The target is Immunity protein 27, a bacterial protein from a polymorphic toxin system. The site in question spans helices, strands and loops, and offers a mix of aromatic and aliphatic side chains, acidic residues, two arginines and a glycine-rich loop.

Target sequence: MQLTPEETQLIGAWLYTNAKLQADANAQRIEWLLDHQLRYVARDESGWLRLYQDPADGRYWELSFPQGHLQGGGPPALTRLEREEAIRRYGLVC

The binder is a nanobody, numbered sequentially along its chain rather than by an antibody scheme.

Starting sequence: QVQLVESGGGLVQAGGSLRLSCAASGSILGFYVKGWYRQAPGKERELVAAITLLGTTKYADSVKGRFTISRDNAKNTVYLQMNSLKPEDTAVYYCNFADSVGFRPDPDAETYWGKGTPVTVSS

Here is the predicted structure of the unmutated complex.
């Protein structure tokens, strides 16, 4: 379930199975990555965007909720940020 | 500003069942992990059960198979169905909402706690 070098974005989704909503494989993988792999770095001023870093290769990943407006909340998404953009957006000290 | 309100506690005989509910009042920011903790007199507070937005659950070994956590994300509500209750389950039960996606909290994550609902299981 580790992130590959080629991946730049994971987008979670809700699936309809047996007449109920369930998290898809990407959403479950994001949850696992946040629990076991990714290291928290910072959150933005709103608290809705959060920056993590993969200790395996140093890449930065931004956690977001693109469908956060949905009733009951939307599934998570991870988007790779370039180092310079992560530093600038989150005010990181080099 | 955000308050968690527990309900459903009380006195019950051993072998009985109770269903706890906890709802958030006010606006909450992405609090996806919800849980129940308990504290008996003279003991440390312990996790009973937790559930994520995505439906992933975990349970203390002492309640596994007897208690079921569930949630209604649209209502910002978490439930605990407690079956086959034992006198050892006697405690004050607290709900907890955590500002995290998975069970590992971010270091600056905010959490909210309810005031607690007492549960007494008589033999």
């Amino acid at each position: 379930m580790q992130l590959t070098p080629e991946e730049t974005q994971l987008i979670g989704a809700w699936l309809y199975t047996n007449a109920k909503l369930q998290a898809d494989a990407n959403a479950q993988r994001i949850e696992w990555l946040l629990d076991h792999q990714l290291r928290y770095v910072a959150r933005d001023e709103s608290g809705w965007l959060r920056l993590y870093q993969d200790p395996a290769d140093g890449r930065y990943w931004e956690l977001s909720f693109p469908q956060g407006h949905l009733q009951g909340g939307g599934p998570p998404a991870l988007t790779r940020l370039e180092r310079e953009e992560a530093i600038r957006r989150y005010g990181l000290v080099c | 500003q955000v308050q968690l309100v527990e309900s459903g506690g009380g006195l019950v005989q051993a072998g009985g069942s109770l269903r706890l509910s906890c709802a958030a009042s006010g606006s909450i920011l992405g609090f996806y992990v919800k849980g129940w903790y308990r504290q008996a007199p003279g003991k440390e507070r312990e996790l009973v059960a937790a559930i994520t937005l995505l439906g992933t659950t975990k349970y203390a070994d002492s309640v596994k198979g007897r208690f079921t956590i569930s949630r209604d994300n649209a209502k910002n509500t978490v439930y605990l169905q407690m079956n086959s209750l034992k006198p050892e389950d006697t405690a004050v039960y607290y709900c907890n909402f955590a500002d995290s996606v998975g069970f590992r909290p971010d270091p600056d994550a905010e959490t909210y706690w309810g005031k607690g609902t007492p549960v007494t299981v008589s033999s």

At the start, the binder's CDR1 loop meets target Trp48 and Phe65, CDR2 sits against target Trp14 and Glu31, and CDR3 stretches from target Leu34 and Asp35 to Tyr40, Arg43 and Arg50. Each mutant is made from, and compared with, the best design so far, called the parent. All structures and binding outcomes here are predicted by computation, and none has been measured.

## Mutant 1: Y32R

Y32R, in CDR1, is predicted to bind far more weakly than the starting design. The binder's Tyr32 rests against target Phe65, whereas the arginine mutant cannot be placed reliably on the target. A flexible, charged side chain is probably a poor substitute for a ring beside this hydrophobic residue. Tyr32 stays.

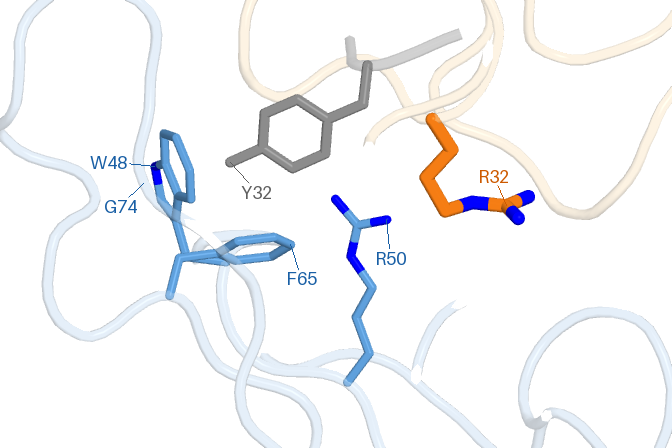
Y32R laid onto the parent's pose, with the old side chain in gray, the new one in orange, and target Trp48, Arg50, Phe65 and Gly74 in blue. In every panel, a dashed line is a polar contact in that particular model; some don't hold up in repeat predictions, and the text doesn't count them.

## Mutant 2: L53Y

With L53Y in CDR2, the nanobody is predicted to bind more tightly. Leucine here contacts target Trp14. Tyrosine keeps that contact, reaches target Gly73 and hydrogen bonds to the backbone of Gly73 and Gly74. Glycines leave their backbone accessible, which likely suits a ring tipped with a hydroxyl. Elsewhere, binder Phe31 picks up target Trp48, and binder Leu54 picks up target Pro76. This mutant becomes the parent.

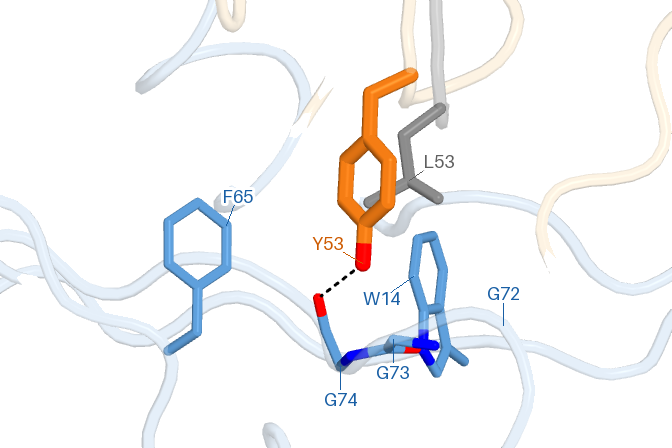
L53Y beside target Trp14, Phe65 and Gly72 to Gly74.

## Mutant 3: L54K

Next door in CDR2, L54K makes predicted binding much weaker. The parent's Leu54 nestles among target Trp14, Ala23, Ala27, Glu31 and Pro76, and with lysine no dependable complex emerges. Although Glu31 offers an opposite charge, the pocket is mostly nonpolar, and burying an amine there probably costs too much. The mutation is dropped.

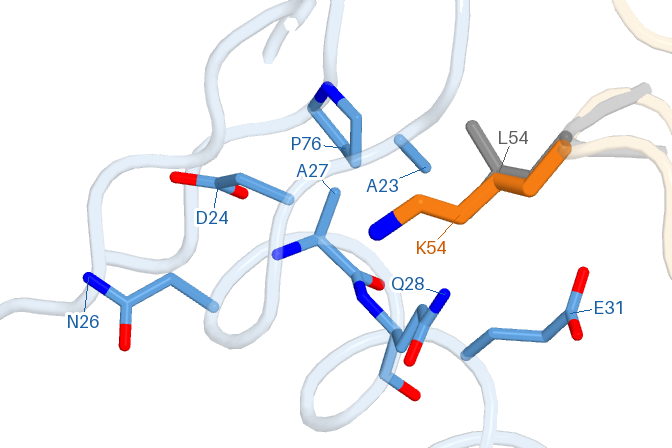
L54K laid onto the parent's pose, near target Ala23, Ala27, Glu31 and Pro76.

## Mutant 4: Y53D and A109L

Combining Y53D in CDR2 with A109L in CDR3 gives a mutant predicted to bind far more weakly. The binder's Asp53 only grazes target Trp14 and loses the hydrogen bonds to the glycine loop. Its Leu109 gains contacts with target Arg43 and Arg50, while its Asp106 loses a salt bridge to Arg43. The missing ring is a plausible cause, but the two effects cannot be separated. Neither mutation is kept.

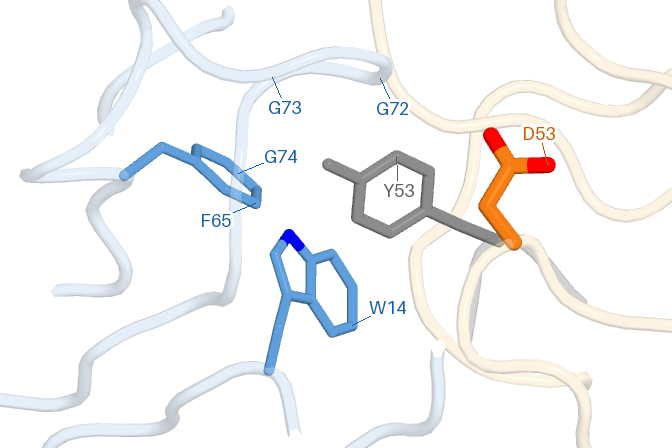
Y53D with target Trp14, Phe65 and Gly72 to Gly74.

## Mutant 5: G102Y and R104W

G102Y and R104W put two aromatics into CDR3, and predicted binding falls sharply. In the parent, Gly102 lies lightly against target Glu31 and Asp35, while Arg104 hydrogen bonds to the target backbone at Leu34, Asp35 and Leu38. The mutant's position on the target is uncertain. Crowding, lost hydrogen bonds or both could be responsible, and the parent stands.

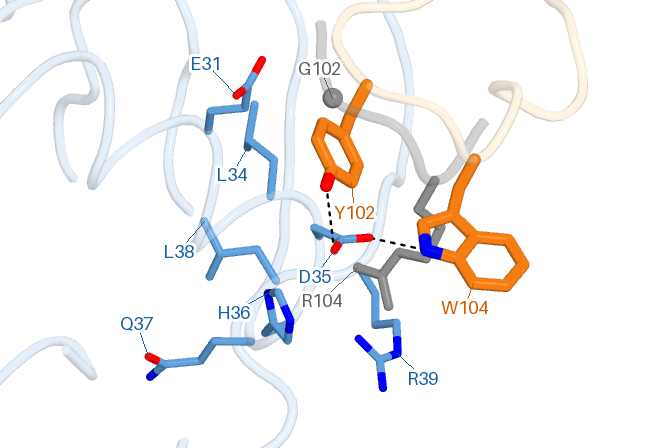
G102Y and R104W near target Glu31 and the stretch from Leu34 to Arg39.

## Mutant 6: L29F and V101L

L29F in CDR1 and V101L in CDR3 together are predicted to tighten binding. The binder's Phe29 leans on target Trp48, as leucine did. Its Leu101 retains valine's contacts with target Leu34, Leu63 and Phe65 and extends to Pro76. Binder Phe31 also gains target Arg50 and Leu63, and binder Asp99 adds a backbone hydrogen bond to Arg50. Slightly larger hydrophobic side chains seem to fill the interface better, though neither can be credited alone. Both carry forward.

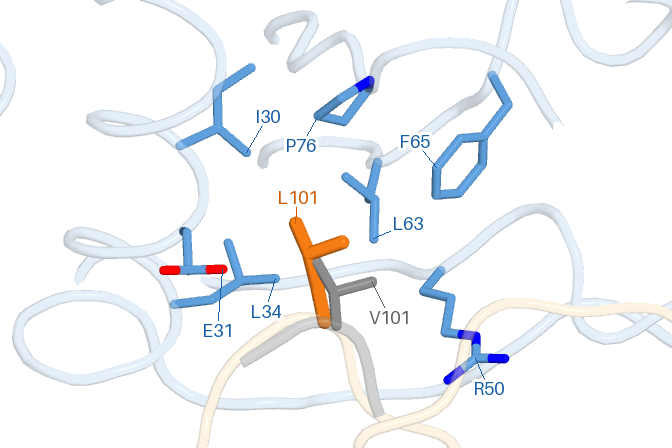
V101L among target Leu34, Leu63, Phe65 and Pro76.

## Mutant 7: L54F and D99N

The mutant carrying L54F in CDR2 and D99N in CDR3 is predicted to bind much more weakly. Its Phe54 still meets target Trp14, Glu31 and Pro76 but loses Ala23 and Ala27. Its neutral Asn99 makes hydrogen bonds to target Arg43 and Arg50 where aspartate made salt bridges. Either poorer fit or lost charge pairing could hurt, and both mutations are discarded.

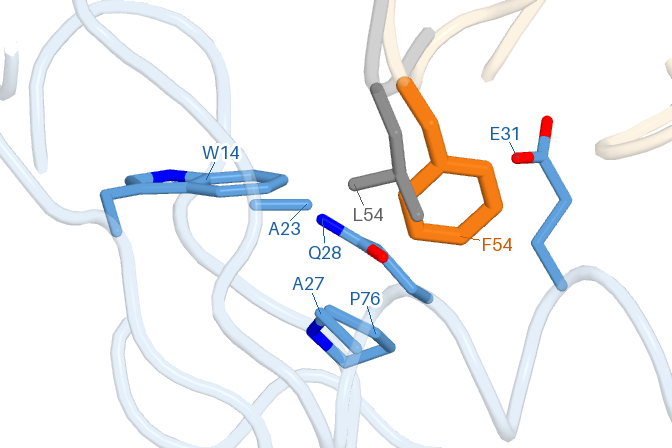
L54F in the double mutant, with target Trp14, Ala23, Ala27, Glu31 and Pro76.

## Mutant 8: L54F

On its own, L54F also weakens predicted binding greatly. Again the contacts with target Ala23 and Ala27 disappear, suggesting that a flat ring cannot settle where branched leucine does. This mutation is enough to account for the previous result, which leaves the effect of D99N unknown. The parent keeps Leu54.

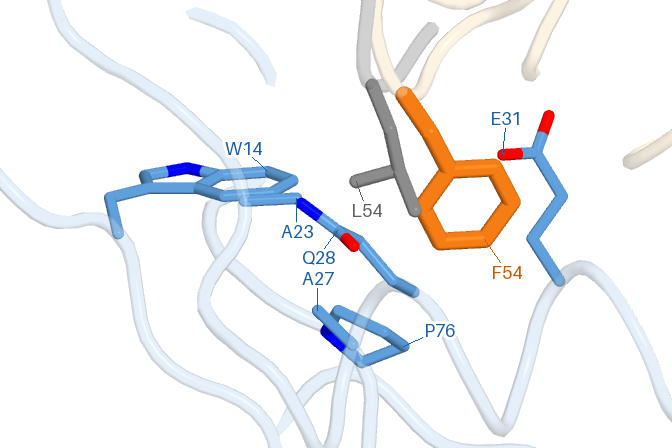
L54F alone, with target Trp14, Ala23, Ala27, Glu31 and Pro76.

## Mutant 9: R104K

R104K, in CDR3, leaves predicted binding about the same. Lysine gives up arginine's hydrogen bonds to the backbone of target Leu34 and Leu38, but still lies against target Asp35 and bonds to it through its own backbone. Those side-chain hydrogen bonds therefore look dispensable, at least when a long, positive residue remains. With no clear gain, arginine stays.

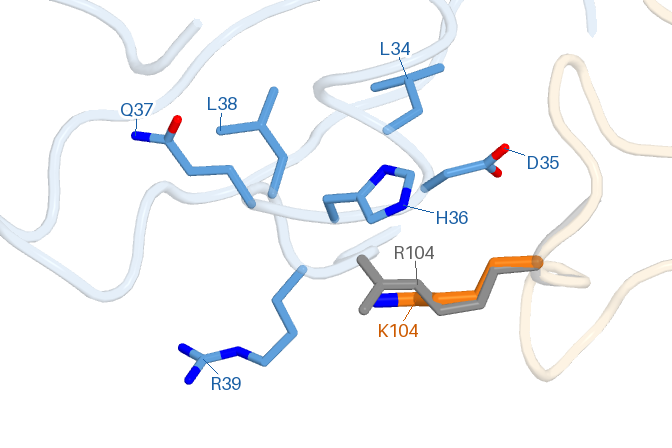
R104K alongside target Leu34, Asp35 and Leu38.

## Mutant 10: L54W

The CDR2 mutant L54W is predicted to bind far more weakly. Leucine's fit between target Trp14, Ala23, Ala27 and their neighbors gives way to a complex too uncertain to interpret. Tryptophan is probably too bulky, and together with phenylalanine it suggests that this pocket selects for shape as well as hydrophobicity. The parent is unchanged.

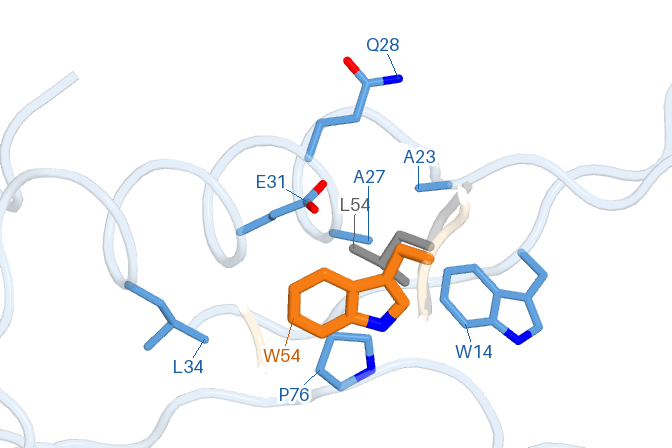
L54W laid onto the parent's pose, among target Trp14, Ala23, Ala27, Glu31 and Pro76.

## Mutant 11: T52V

T52V swaps a hydroxyl for a methyl group in CDR2, and the predicted loss of binding is large. The binder's Thr52 both touches and hydrogen bonds to target Glu31, while valine hardly reaches it. Because the two side chains are nearly the same size, the result points to the hydroxyl as an important partner for the carboxylate. Threonine is retained.

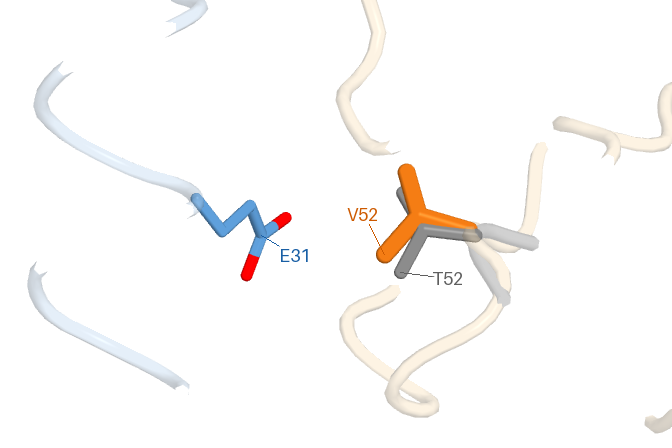
T52V next to target Glu31.

## Mutant 12: A98V and A109S

With A98V and A109S, both in CDR3, the nanobody is predicted to bind more tightly. Binder position 98 has no lasting contact with the target before or after, and position 109 only brushes target Arg43 either way. Binder Arg104 regains a hydrogen bond to the backbone of target Asp35, while binder Asp106 loses its salt bridge to Arg43. The contacts do not explain the improvement. Both mutations enter the parent.

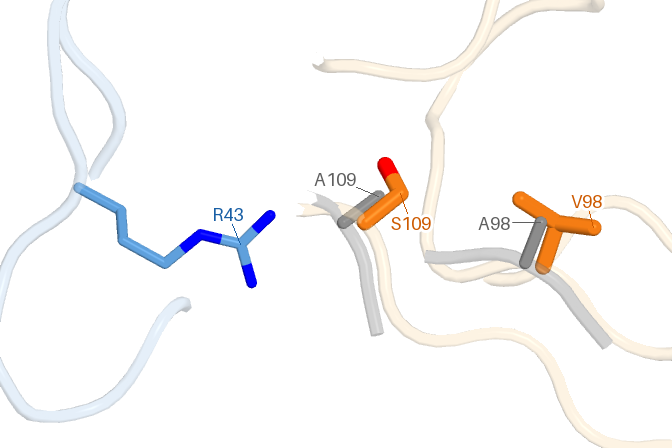
A98V and A109S, shown with target Arg43.

## Mutant 13: L101V and F103L

Predicted binding is weaker with the CDR3 pair L101V and F103L. Back to valine, binder position 101 holds target Leu34 and Phe65 but no longer reaches Pro76. Binder Leu103 preserves phenylalanine's backbone hydrogen bond to target Asp35. The shorter reach at 101 would fit mutant 6, although F103L may contribute too. Neither is adopted.

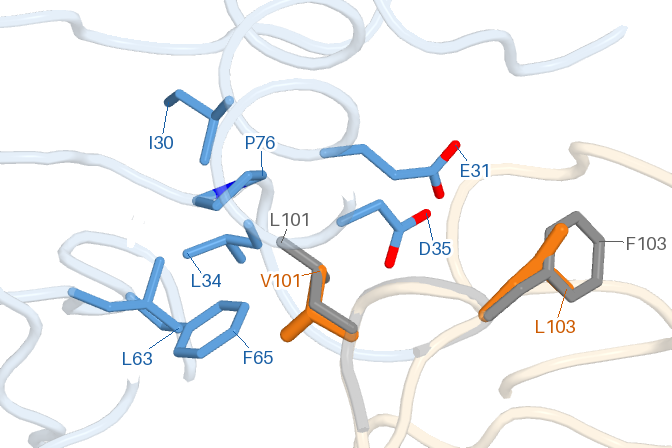
L101V and F103L with target Leu34, Asp35, Phe65 and Pro76.

## Mutant 14: Y53S and D99S

Two serines, Y53S in CDR2 and D99S in CDR3, yield a mutant predicted to bind much more weakly. The parent's Tyr53 contacts target Trp14, Phe65 and Gly73 and bonds to the Gly74 backbone, but serine merely skims Trp14. Binder Ser99 still hydrogen bonds to target Arg50, without the salt bridges to Arg43 and Arg50. Both losses plausibly matter, and the parent is retained.

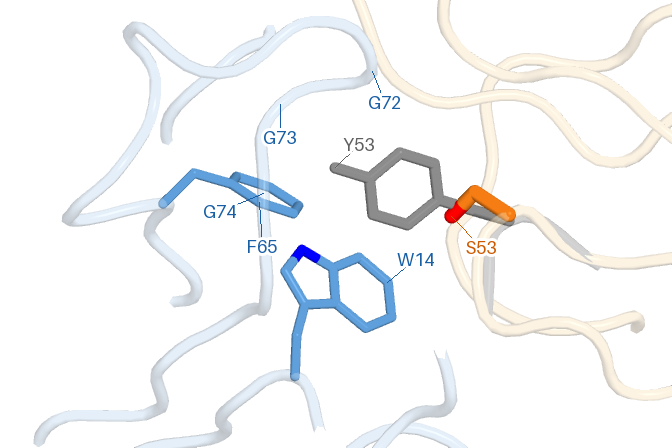
Y53S facing target Trp14, Phe65 and Gly72 to Gly74.

## Mutant 15: F29M and G102D

F29M in CDR1 plus G102D in CDR3 brings a steep drop in predicted binding. Methionine mostly loses the ring's contact with target Trp48. Binder Asp102 makes new contacts with target Leu34 and Asp35, including a hydrogen bond, but puts its negative charge close to that of Asp35. Binder Phe103 also loses its backbone bond to that residue. Repulsion and poorer aromatic packing are both reasonable suspects, and the pair is set aside.

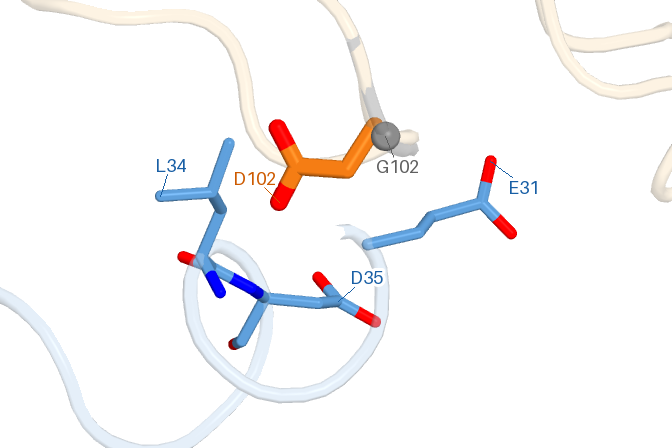
G102D near target Glu31, Leu34 and Asp35.

## Mutant 16: L101H

L101H, in CDR3, is predicted to bind far more weakly. Leucine sits against target Leu34, Phe65 and Pro76, while histidine trades Pro76 for Arg50 and Leu63. Binder Phe31 loses those same two partners, and binder Asp99 loses its backbone bond to Arg50. A polar ring likely suits this hydrophobic patch poorly and disturbs its neighbors. Leucine stays.

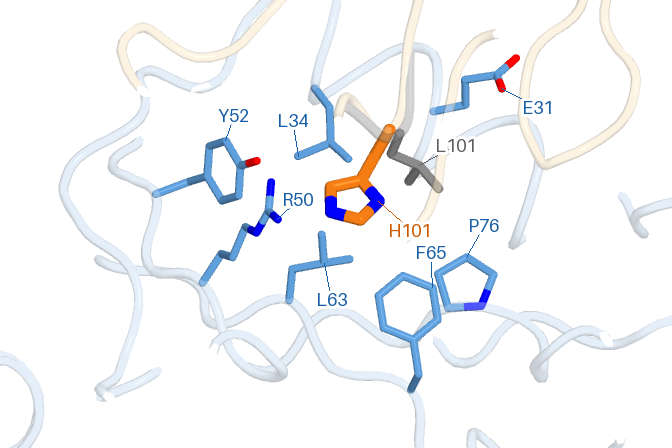
L101H among target Leu34, Arg50, Leu63, Phe65 and Pro76.

## Mutant 17: L101F and D106P

With L101F and D106P in CDR3, predicted binding is essentially unchanged. Binder Phe101 keeps leucine's contacts and adds target Glu31 and Leu63. Binder Pro106 still touches target Tyr40 but lacks aspartate's bonds to Arg50 and Tyr52, and binder Asp99 also loses its salt bridge to Arg50. Gains may offset losses, or both mutations may be nearly neutral. Either way, size alone seems unlikely to explain the histidine result. The parent remains.

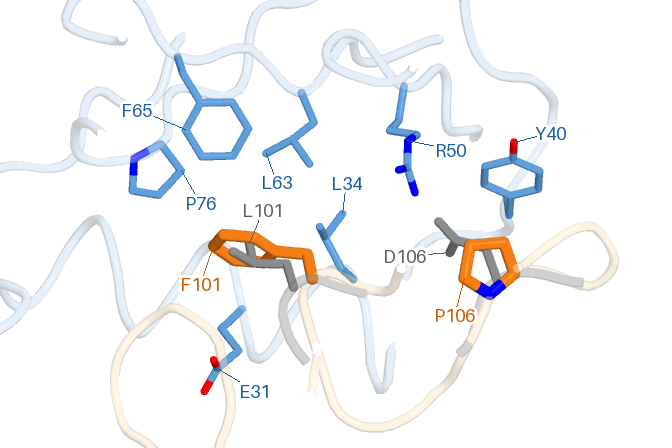
L101F and D106P with target Leu34, Tyr40, Arg50, Leu63 and Phe65.

## Mutant 18: Y53T and S109V

Y53T in CDR2 with S109V in CDR3 is predicted to bind much more weakly. Binder Thr53 makes only glancing contact with target Trp14 and Gly72, losing tyrosine's packing and its hydrogen bond to the Gly74 backbone. Binder position 109 stays at the fringe of target Arg43. The contacts point to the lost tyrosine, though the pairing prevents a firm assignment. Neither mutation is kept.

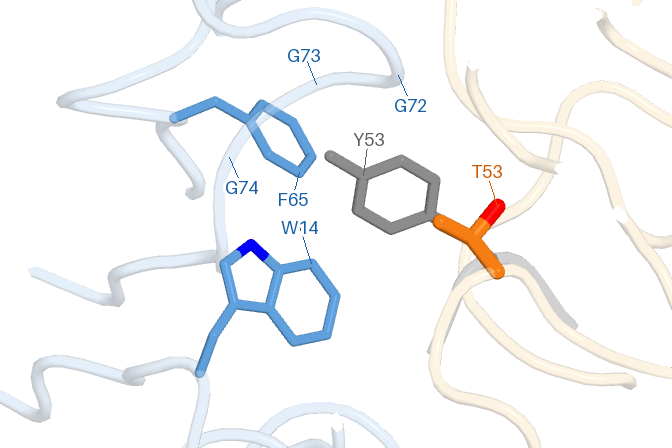
Y53T beside target Trp14, Phe65 and Gly72 to Gly74.

## The final design

The best design is mutant 12, which carries L29F, L53Y, A98V, V101L and A109S. It is predicted to bind far more tightly than the start, and its interface is modelled with confidence.

Final sequence: QVQLVESGGGLVQAGGSLRLSCAASGSIFGFYVKGWYRQAPGKERELVAAITYLGTTKYADSVKGRFTISRDNAKNTVYLQMNSLKPEDTAVYYCNFVDSLGFRPDPDSETYWGKGTPVTVSS

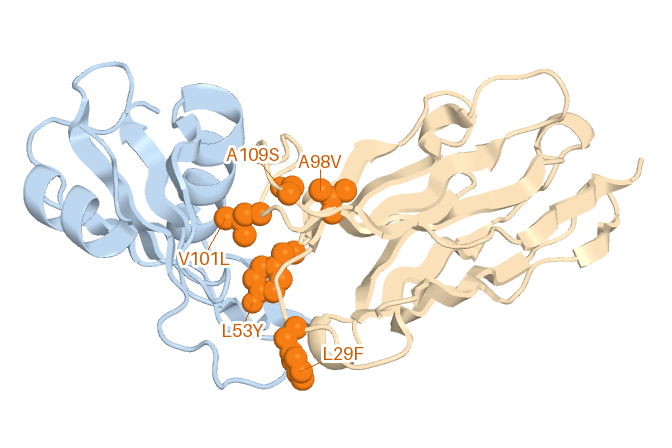
The whole final complex, with the target in pale blue, the binder in pale orange, and side chains that differ from the start as orange spheres.

## What this target wants

The predictions favor a closely fitted CDR2. Binder position 52 wants a hydroxyl for target Glu31. Position 53 does best with tyrosine, which covers target Trp14 and bonds to the glycine loop's backbone. Position 54 prefers leucine for the pocket by target Ala23 and Ala27, where lysine, phenylalanine and tryptophan all fare much worse.

In CDR3, binder position 101 favors a nonpolar side chain long enough to span target Leu34, Phe65 and Pro76, such as leucine or possibly phenylalanine. Either arginine or lysine serves at 104, beside target Asp35. The best design also sets its Asp99, Asp106 and Asp108 against target Arg43 and Arg50, and its Phe29 and Phe31 against target Trp48, although no mutant isolates their contributions.

The predictions argue against arginine in place of binder Tyr32 and histidine at 101. Less directly, since the evidence comes from paired mutations, they also disfavor small polar residues at 53 and bulky or acidic replacements for the binder's Gly102.